# Fitting a minibinder to an IclR-type helix-turn-helix protein

A protein surface that mixes polar groups with hydrocarbon sets a binder two tasks. It must cover the nonpolar patches, and it must replace the hydrogen bonds that polar groups lose when water is pushed aside. The site considered here, on an HTH iclR-type domain-containing protein from Rhodobacterales, is such a surface: its helices and loops present hydroxyls, amides and exposed backbone among nonpolar and charged side chains.

Target sequence: MSEGRNVSPLTQQRAFQTIKVVARAMLAGEGALTYSELAKRLGMSKVNGQGLSSYLNLAATLCAEHDLPNVSVMVVSKDSLDRNQPMPSEGSFSDGFYAATGLTKADIPAEQDRVRSFDWRSVRSLNLE

Starting 94-residue minibinder: MEVDPFMLEIGKRIIKKLNDKESKKIIKKAAKELKKLSDDPGYNNEIFKKKMKKLLPDDKEIQKLLDNPFAIGDLINAFLEVAKEKEEEEKKKQ

Predicted structure:
């Protein structure tokens, strides 16, 4: 468990996997992912989007620490995706989920553009190939 | 592994303490509410935090985990797993 963040090894592994999942989706030309789809790609077939906050929070923190765009903004509510306005769930904002990263709801579309256009192949530590 | 073993032990402690103070009905209701909101993990955090701060205000370790954004998701997953296991055990007693 990381002493600085009180994070279990499983949470660390899944946060890193979350960054890889989103990066691969961007390279494949996908627009965004729902919470259920992220859970599926993380191998969490029993969890239909519940409890993902720890992995998304840590993934966002890791992106900030490594000067990467915040991949967590590409994981969005199904409702928003169905409306063609992909947006993280409302609880993400009320819970303070993004406040630690300095992002507001107004910042999300620009950050999504950064994630979508970023050269993820250049990040060798992600080992995307 | 779906659920962190450390968090699973904390989840067991939560369920035990709630059974000692609250009815099984309240535990089942909380678990059902959390499962319905799969499209909003932040709101799931809010619901779980609110309930546990009200029901277990004096457990400093659990309260610290509720306020830790890197832990609360795993805690919710553990709570739901233990609640499911407990419900299955009760059915076998009938």
């Amino acid at each position: 468990m990381s002493e600085g963040r009180n994070v279990s090894p499983l949470t660390q592994q899944r946060a890193f996997q979350t960054i890889k999942v989103v990066a691969r989706a961007m390279l494949a030309g996908e627009g965004a992912l729902t919470y259920s789809e992220l859970a599926k790609r993380l191998g969490m077939s029993k969890v239909n989007g519940q409890g993902l906050s720890s992995y998304l929070n840590l993934a966002a923190t890791l992106c900030a620490e490594h000067d990467l765009p915040n991949v967590s903004v590409m994981v969005v509510s199904k409702d928003s995706l169905d409306r063609n306005q992909p947006m993280p769930s409302e609880g993400s904002f009320s819970d303070g989920f993004y406040a630690a990263t300095g992002l507001t709801k107004a910042d999300i579309p620009a950050e999504q553009d950064r994630v979508r256009s970023f050269d993820w192949r250049s990040v060798r530590s992600l080992n995307l190939e | 592994m779906e659920v962190d073993p450390f968090m699973l032990e904390i989840g067991k402690r939560i369920i035990k303490k709630l059974n000692d103070k609250e009815s099984k009905k309240i535990i089942k209701k909380a678990a059902k509410e959390l499962k319905k909101l799969s499209d909003d993990p932040g709101y799931n955090n809010e619901i779980f935090k609110k309930k546990m701060k009200k029901l277990l205000p004096d457990d400093k370790e659990i309260q610290k985990l509720l306020d830790n954004p890197f832990a609360i998701g795993d805690l919710i997953n553990a709570f739901l797993e233990v609640a499911k296991e407990k419900e299955e055990e009760e059915k076998k007693k009938q």

Every effect on binding described here comes from computed evaluation of computed structures, and nothing is measured. At each step, a script makes one or more swaps in the working design, the best so far, and the variant replaces it only if predicted to bind more tightly. Swaps always refer to the binder, and target residues are identified as such.

## Step 1: K64→E/F70→P

With K64→E/F70→P, the binder is predicted to bind more weakly. Its F70 sits in a loop, laying its ring against target R5, V7, N57, L58 and T61 while its backbone hydrogen-bonds to target S54. Proline keeps that bond, but its packing shrinks to target V7. Binder position 64, in helix 4, makes no lasting contact with either charge. The lost aromatic surface is the likelier cause, although the swaps are not separated. Neither is kept.

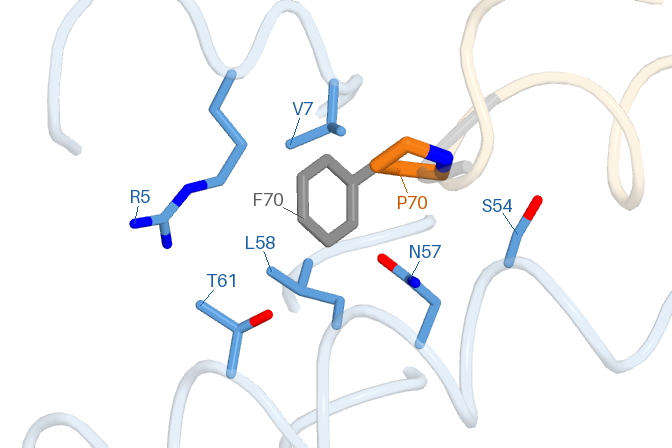
F70→P, with the old side chain in gray, the new one in orange, and target R5, V7, S54, N57, L58 and T61 in blue. In every panel, a dashed line is a polar contact in that particular model; some don't hold up in repeat predictions, and the text doesn't count them.

## Step 2: G11→A/A71→F

The G11→A/A71→F variant is predicted to bind more weakly and is set aside. The binder's loop residue A71 makes a backbone hydrogen bond to target S54, whereas phenylalanine rests against target N6 and V7 without that bond. Binder D39 also loses its packing against target S77 and K78. Position 11, in binder helix 1, has no steady partner before or after. The new ring may not repay what is lost, though an indirect effect of the alanine remains possible.

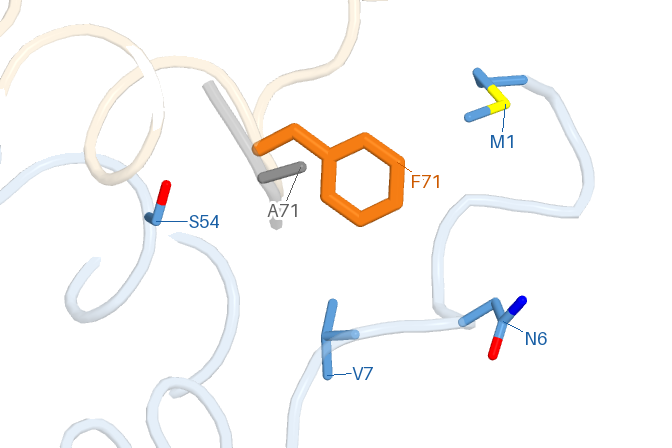
A71→F beside target M1, N6, V7 and S54.

## Step 3: D40→S

D40→S alone weakens predicted binding. From a binder loop, aspartate lies against target S89 and hydrogen-bonds both to it and to the backbone of target G91. Serine only grazes target Y35 and S89. Elsewhere, binder D39 loses its bond to the backbone of target K78, while binder N77 gains contact with target G51. A short hydroxyl side chain probably cannot bridge the partners that a carboxylate reaches, and D40 stays.

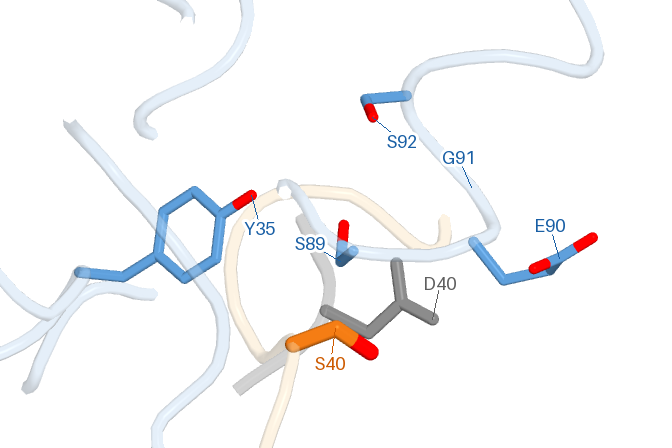
D40→S among target Y35, S89, E90, G91 and S92.

## Step 4: S38→T/F70→R

After S38→T/F70→R, the design is expected to bind more weakly. Arginine keeps the backbone bond to target S54, touches target V7 and T61, and adds hydrogen bonds to target N57 and T61. However, it no longer covers target L58, and it brings a positive charge near target R5. In the other loop, threonine trades serine's contacts with target N48 and G49, including a hydrogen bond, for contact with target Q50. Repulsion and poorer packing plausibly outweigh the new bonds, but either swap may contribute. Both are dropped.

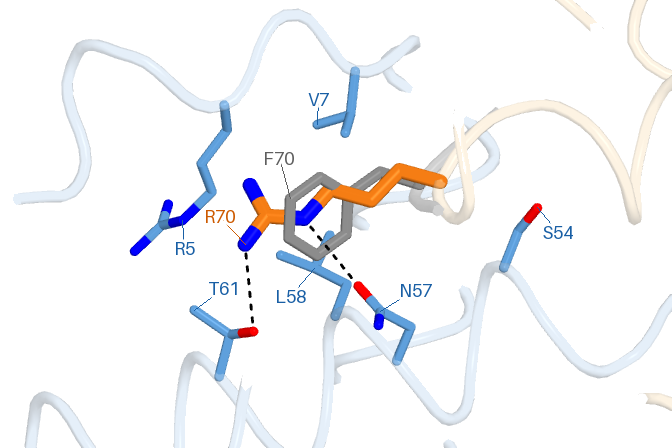
F70→R with target R5, V7, S54, N57, L58 and T61.

## Step 5: D40→A/F70→L

The pair D40→A/F70→L is predicted to bind far more weakly and is discarded. The variant cannot be placed reliably on the target, so its contacts are unknown. Alanine removes the carboxylate that bonds to target S89 and G91, and leucine replaces the broad ring lying between target R5 and T61. Disturbing two separate anchors at once could explain the size of the loss.

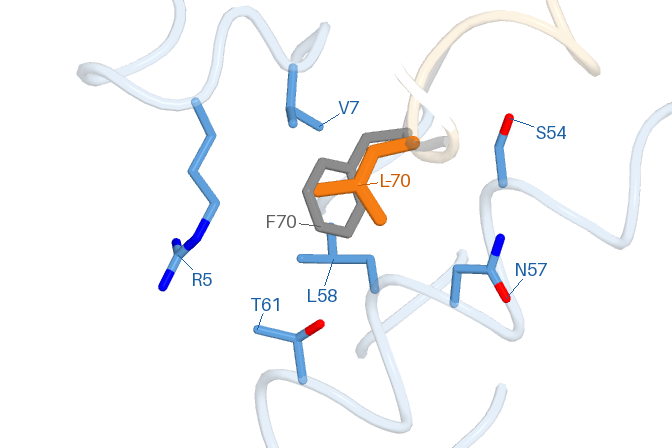
F70→L in the context of target R5, V7, S54, N57, L58 and T61.

## Step 6: S38→M/A71→L

S38→M/A71→L leaves predicted binding about the same. Methionine leans on target Q50 in place of N48 and G49, and leucine meets target N6 while losing the backbone bond to target S54. New hydrogen bonds join binder N44 to the backbone of target Q50, and the backbone of binder D74 to target S54. Gains and losses may roughly cancel, and the working design is unchanged.

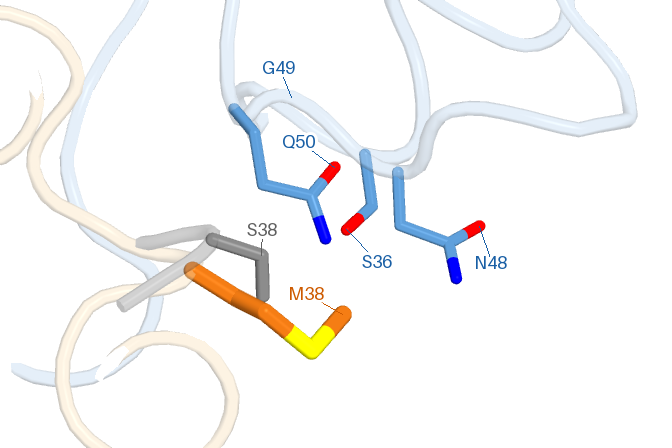
S38→M near target S36, N48, G49 and Q50.

## Step 7: N68→Q

With N68→Q, the binder is predicted to bind much more weakly. This loop asparagine only brushes target R5 and N6, and the glutamine variant yields no trustworthy arrangement of the complex. Those light contacts do not explain so large an effect. Asparagine often supports tight turns, so one extra methylene might disturb the loop that carries binder F70. N68 is retained.

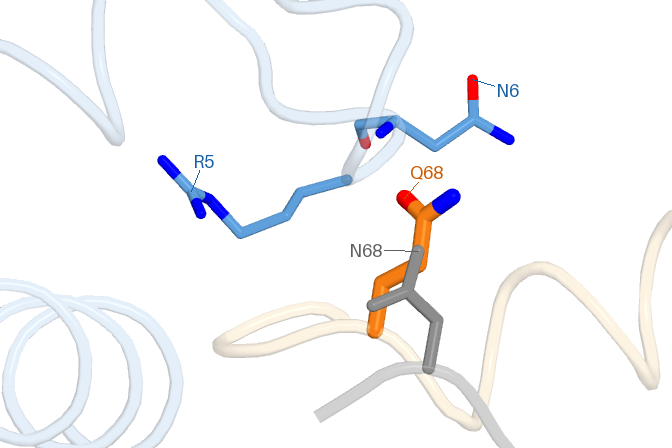
N68→Q, with the variant laid onto the earlier design's pose, beside target R5 and N6.

## Step 8: Y43→K/N77→M

The Y43→K/N77→M variant is predicted to bind more tightly and becomes the working design. In binder helix 5, N77 merely skims target M44, V47, Q50, G51 and Y55, whereas methionine settles against target M44, V47 and G51. A flexible, nonpolar chain seems well suited to that greasy patch. Position 43, in binder helix 3, stays in marginal contact with target G91, and binder N45 loses its hydrogen bond to target D95. The contacts point toward methionine, but this step alone cannot divide the credit.

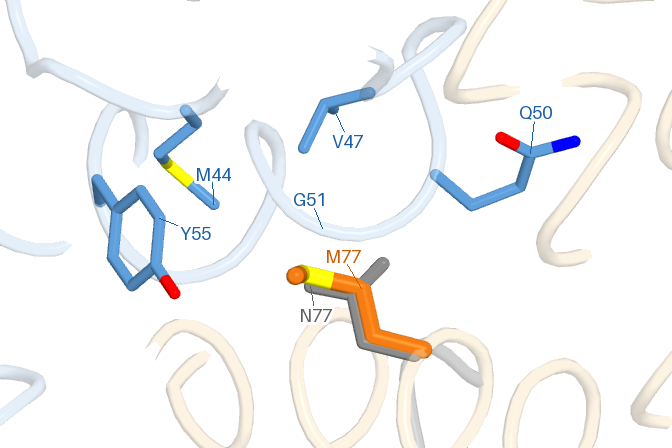
N77→M facing target M44, V47, Q50, G51 and Y55.

## Step 9: M77→N

The reversal M77→N, with K43 left in place, is predicted to bind more weakly. Asparagine hydrogen-bonds to the backbone of target G51, and the backbone of binder P69 gains a bond to target S54, but the packing against target M44, V47 and G51 disappears. This isolates a benefit from M77, which stays, and suggests that covering the patch is worth more than the added polar bonds.

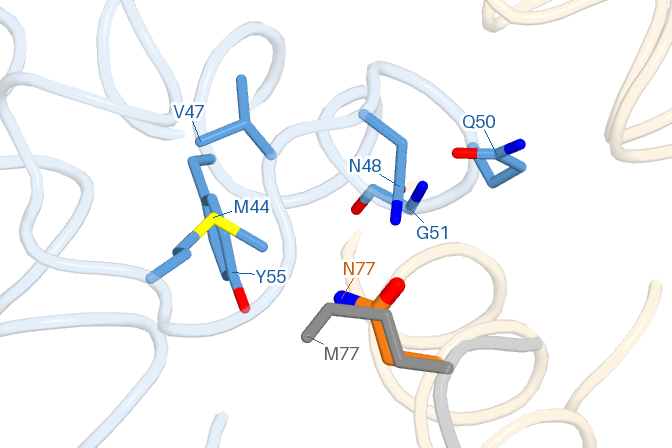
M77→N with target M44, V47, N48, Q50, G51 and Y55.

## Step 10: N45→Q

N45→Q gives weaker predicted binding and is not adopted. Either amide can hydrogen-bond from binder helix 3 to target S53. Farther away, a backbone bond to target S54 is lost at binder F70 and gained at binder P69. The longer side chain may nudge the binder out of register to keep its partner, though the local contact shows no obvious defect.

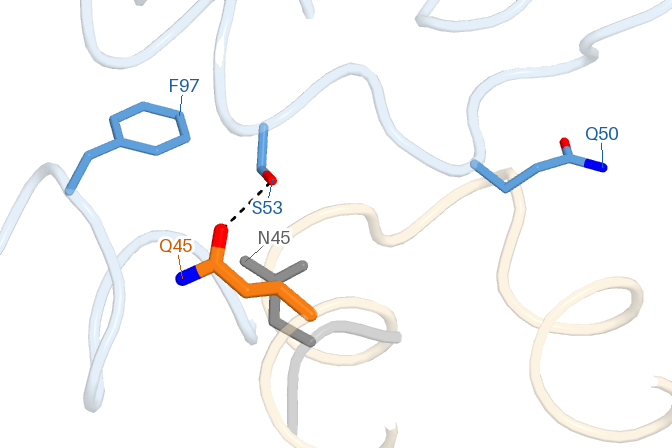
N45→Q alongside target Q50, S53 and F97.

## Step 11: D4→L/I76→T

Carrying D4→L/I76→T, the design is expected to bind more weakly. D4, in the binder's N-terminal loop, hydrogen-bonds to target S8, and leucine replaces that bond with packing against target S8 and L10. Position 76 in binder helix 5 has no persistent target contact in either form, though threonine could unsettle the helix. Either the lost bond or an internal change could be responsible, and neither swap goes forward.

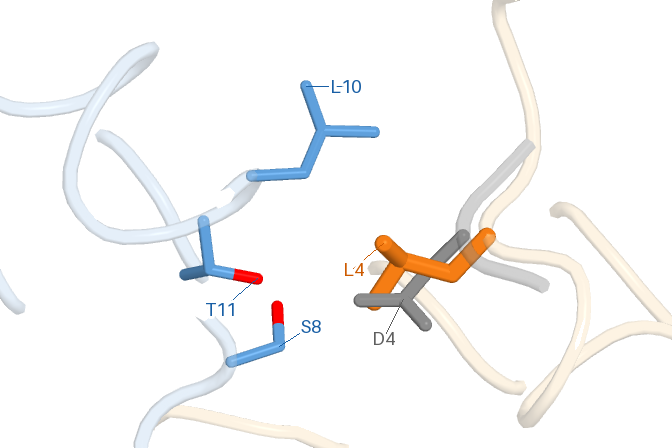
D4→L next to target S8, L10 and T11.

## Step 12: D4→T

On its own, D4→T is predicted to make the design bind more weakly. Threonine scarcely reaches target S8, and the hydrogen bond is gone. Binder M1 also loses its backbone bond to target R14, and binder E2 its contact with target M44, although the backbone of binder P69 gains a bond to target S54. Both replacements for D4 forfeit the same bond, suggesting that aspartate helps secure this end of the chain. It remains in place.

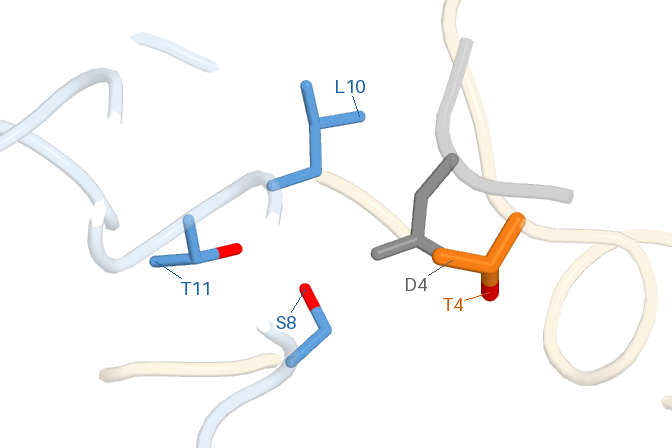
D4→T with target S8, L10 and T11.

## Step 13: E2→R

The charge reversal E2→R weakens computed binding. Glutamate in the binder's N-terminal loop lies against target M44 and hydrogen-bonds to both the side chain and backbone of target S45. Arginine retains only the bond from its own backbone to target R14. Its side chain cannot accept hydrogen bonds as a carboxylate does, which probably accounts for the loss. The working design keeps E2.

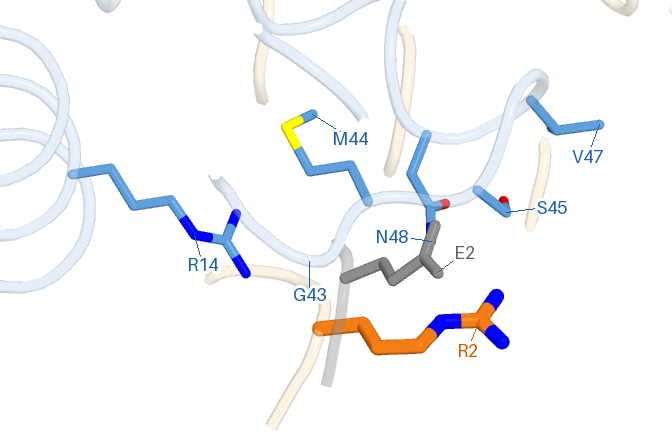
E2→R amid target R14, G43, M44, S45, V47 and N48.

## Step 14: S38→K/D74→E

With S38→K/D74→E, the binder is predicted to bind about as tightly as before. Lysine touches target N48, as serine does. In binder helix 5, D74 hydrogen-bonds to target T11 and Y55, rests against that tyrosine, and bonds through its backbone to target S54. The longer glutamate bonds to target S8 and T11 instead. Binder D4 loses its bond to target S8 and binder M1 its bond to target R14, while binder D39 is no longer near the like charge of target D79. This looks like an even trade, and neither swap is kept.

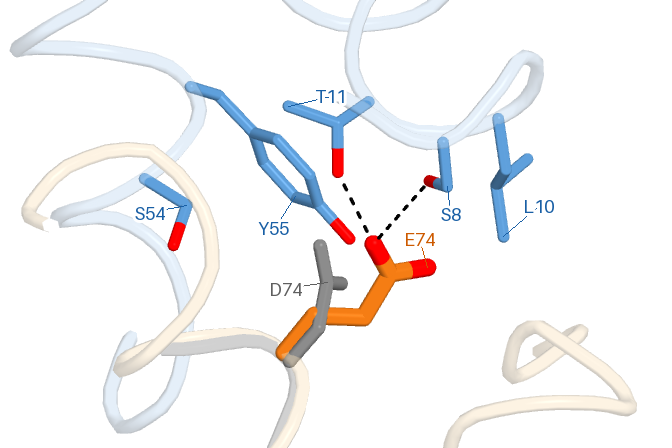
D74→E near target S8, L10, T11, S54 and Y55.

## Step 15: M7→F/F70→S

Weaker binding is predicted for M7→F/F70→S, so both are left behind. Serine preserves the backbone bond to target S54 and adds a hydrogen bond to target N57, but all the ring's packing vanishes. The new phenylalanine in binder helix 1, where methionine has no steady contact, only brushes target S8 and T11. Binder M1 also loses its bond to target R14. As with arginine, polar bonds at position 70 appear a poor substitute for aromatic surface, although a second swap again clouds the inference.

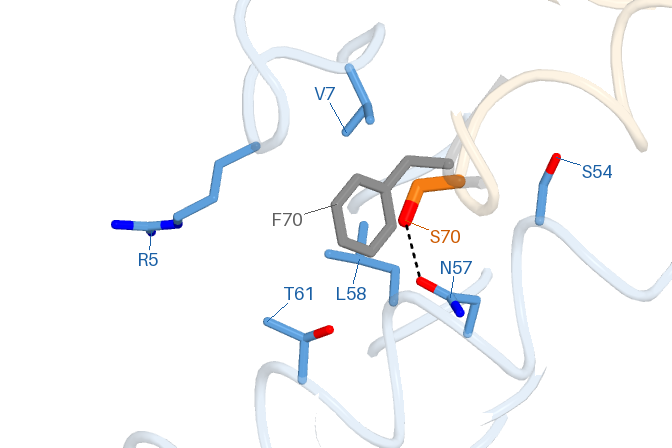
F70→S against target R5, V7, S54, N57, L58 and T61.

## Step 16: S38→A/P41→V

The S38→A/P41→V variant is predicted to bind far more weakly and is rejected. Alanine keeps contact with target N48 and adds target Q50, while valine keeps target Y35 and adds target S53. Even the close approach of binder D39 to target D79 is relieved, so the contacts do not explain the result. One possibility is that proline, early in binder helix 3, fixes the shape of the adjoining loop in a way that valine cannot.

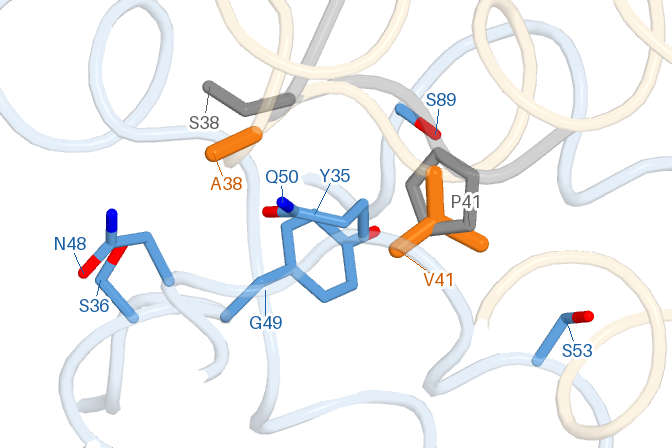
P41→V and S38→A with target Y35, S36, N48, G49, Q50, S53 and S89.

## Step 17: N44→A

After N44→A, the design is predicted to bind more tightly, and the swap is kept. Asparagine in binder helix 3 makes only glancing contact with target Q50, whereas alanine sits snugly against it. The methyl group may allow a closer fit without burying an amide, and alanine's preference for helices may also help.

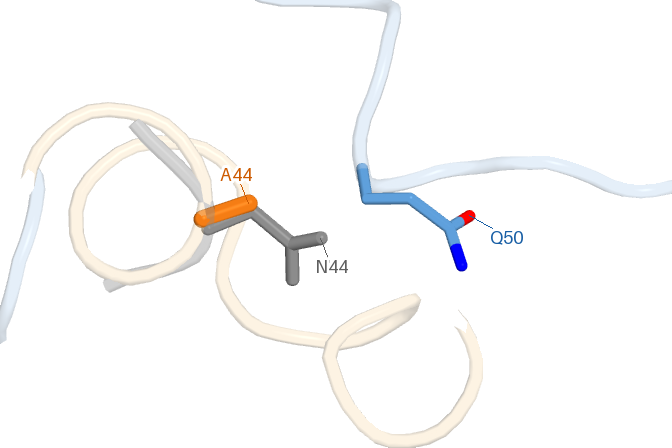
N44→A beside target Q50.

## The resulting design

The best design carries Y43→K/N44→A/N77→M. It is predicted to bind far more tightly than the starting minibinder, and its interface is modelled with confidence.

Final sequence: MEVDPFMLEIGKRIIKKLNDKESKKIIKKAAKELKKLSDDPGKANEIFKKKMKKLLPDDKEIQKLLDNPFAIGDLIMAFLEVAKEKEEEEKKKQ

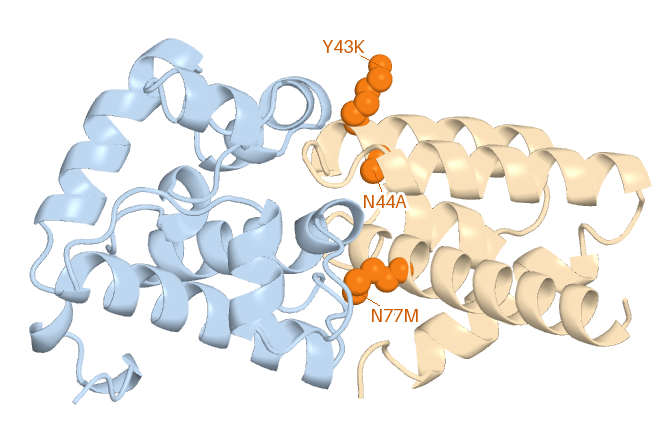
The whole final complex, with the target in pale blue, the binder in pale orange, and side chains that differ from the start as orange spheres.

## What this target wants from a binder

The predictions favor nonpolar cover in two places: methionine at binder position 77, finally lying against target M44, G51 and Y55, and phenylalanine at 70, spread across target R5, V7, N57, L58 and T61. The case for F70 is consistent but rests on paired swaps. Beside target Q50, a small alanine at binder position 44 is preferred to asparagine.

Around these, the predictions favor precisely placed hydrogen bonds: binder E2 to target S45, binder D4 to target S8, binder D40 to target S89 and G91, and binder N45 to target S53. Binder D74 engages target T11 and Y55, though glutamate appears tolerable, and position 38 seems to accept methionine or lysine.

They also favor preserving binder N68, the nearby backbone that bonds to target S54, and, less certainly, binder P41. The changes to avoid are replacing the carboxylates at binder positions 2, 4 and 40, lengthening the asparagines at 45 and 68, and trading nonpolar cover for polar side chains, including a positive one beside target R5.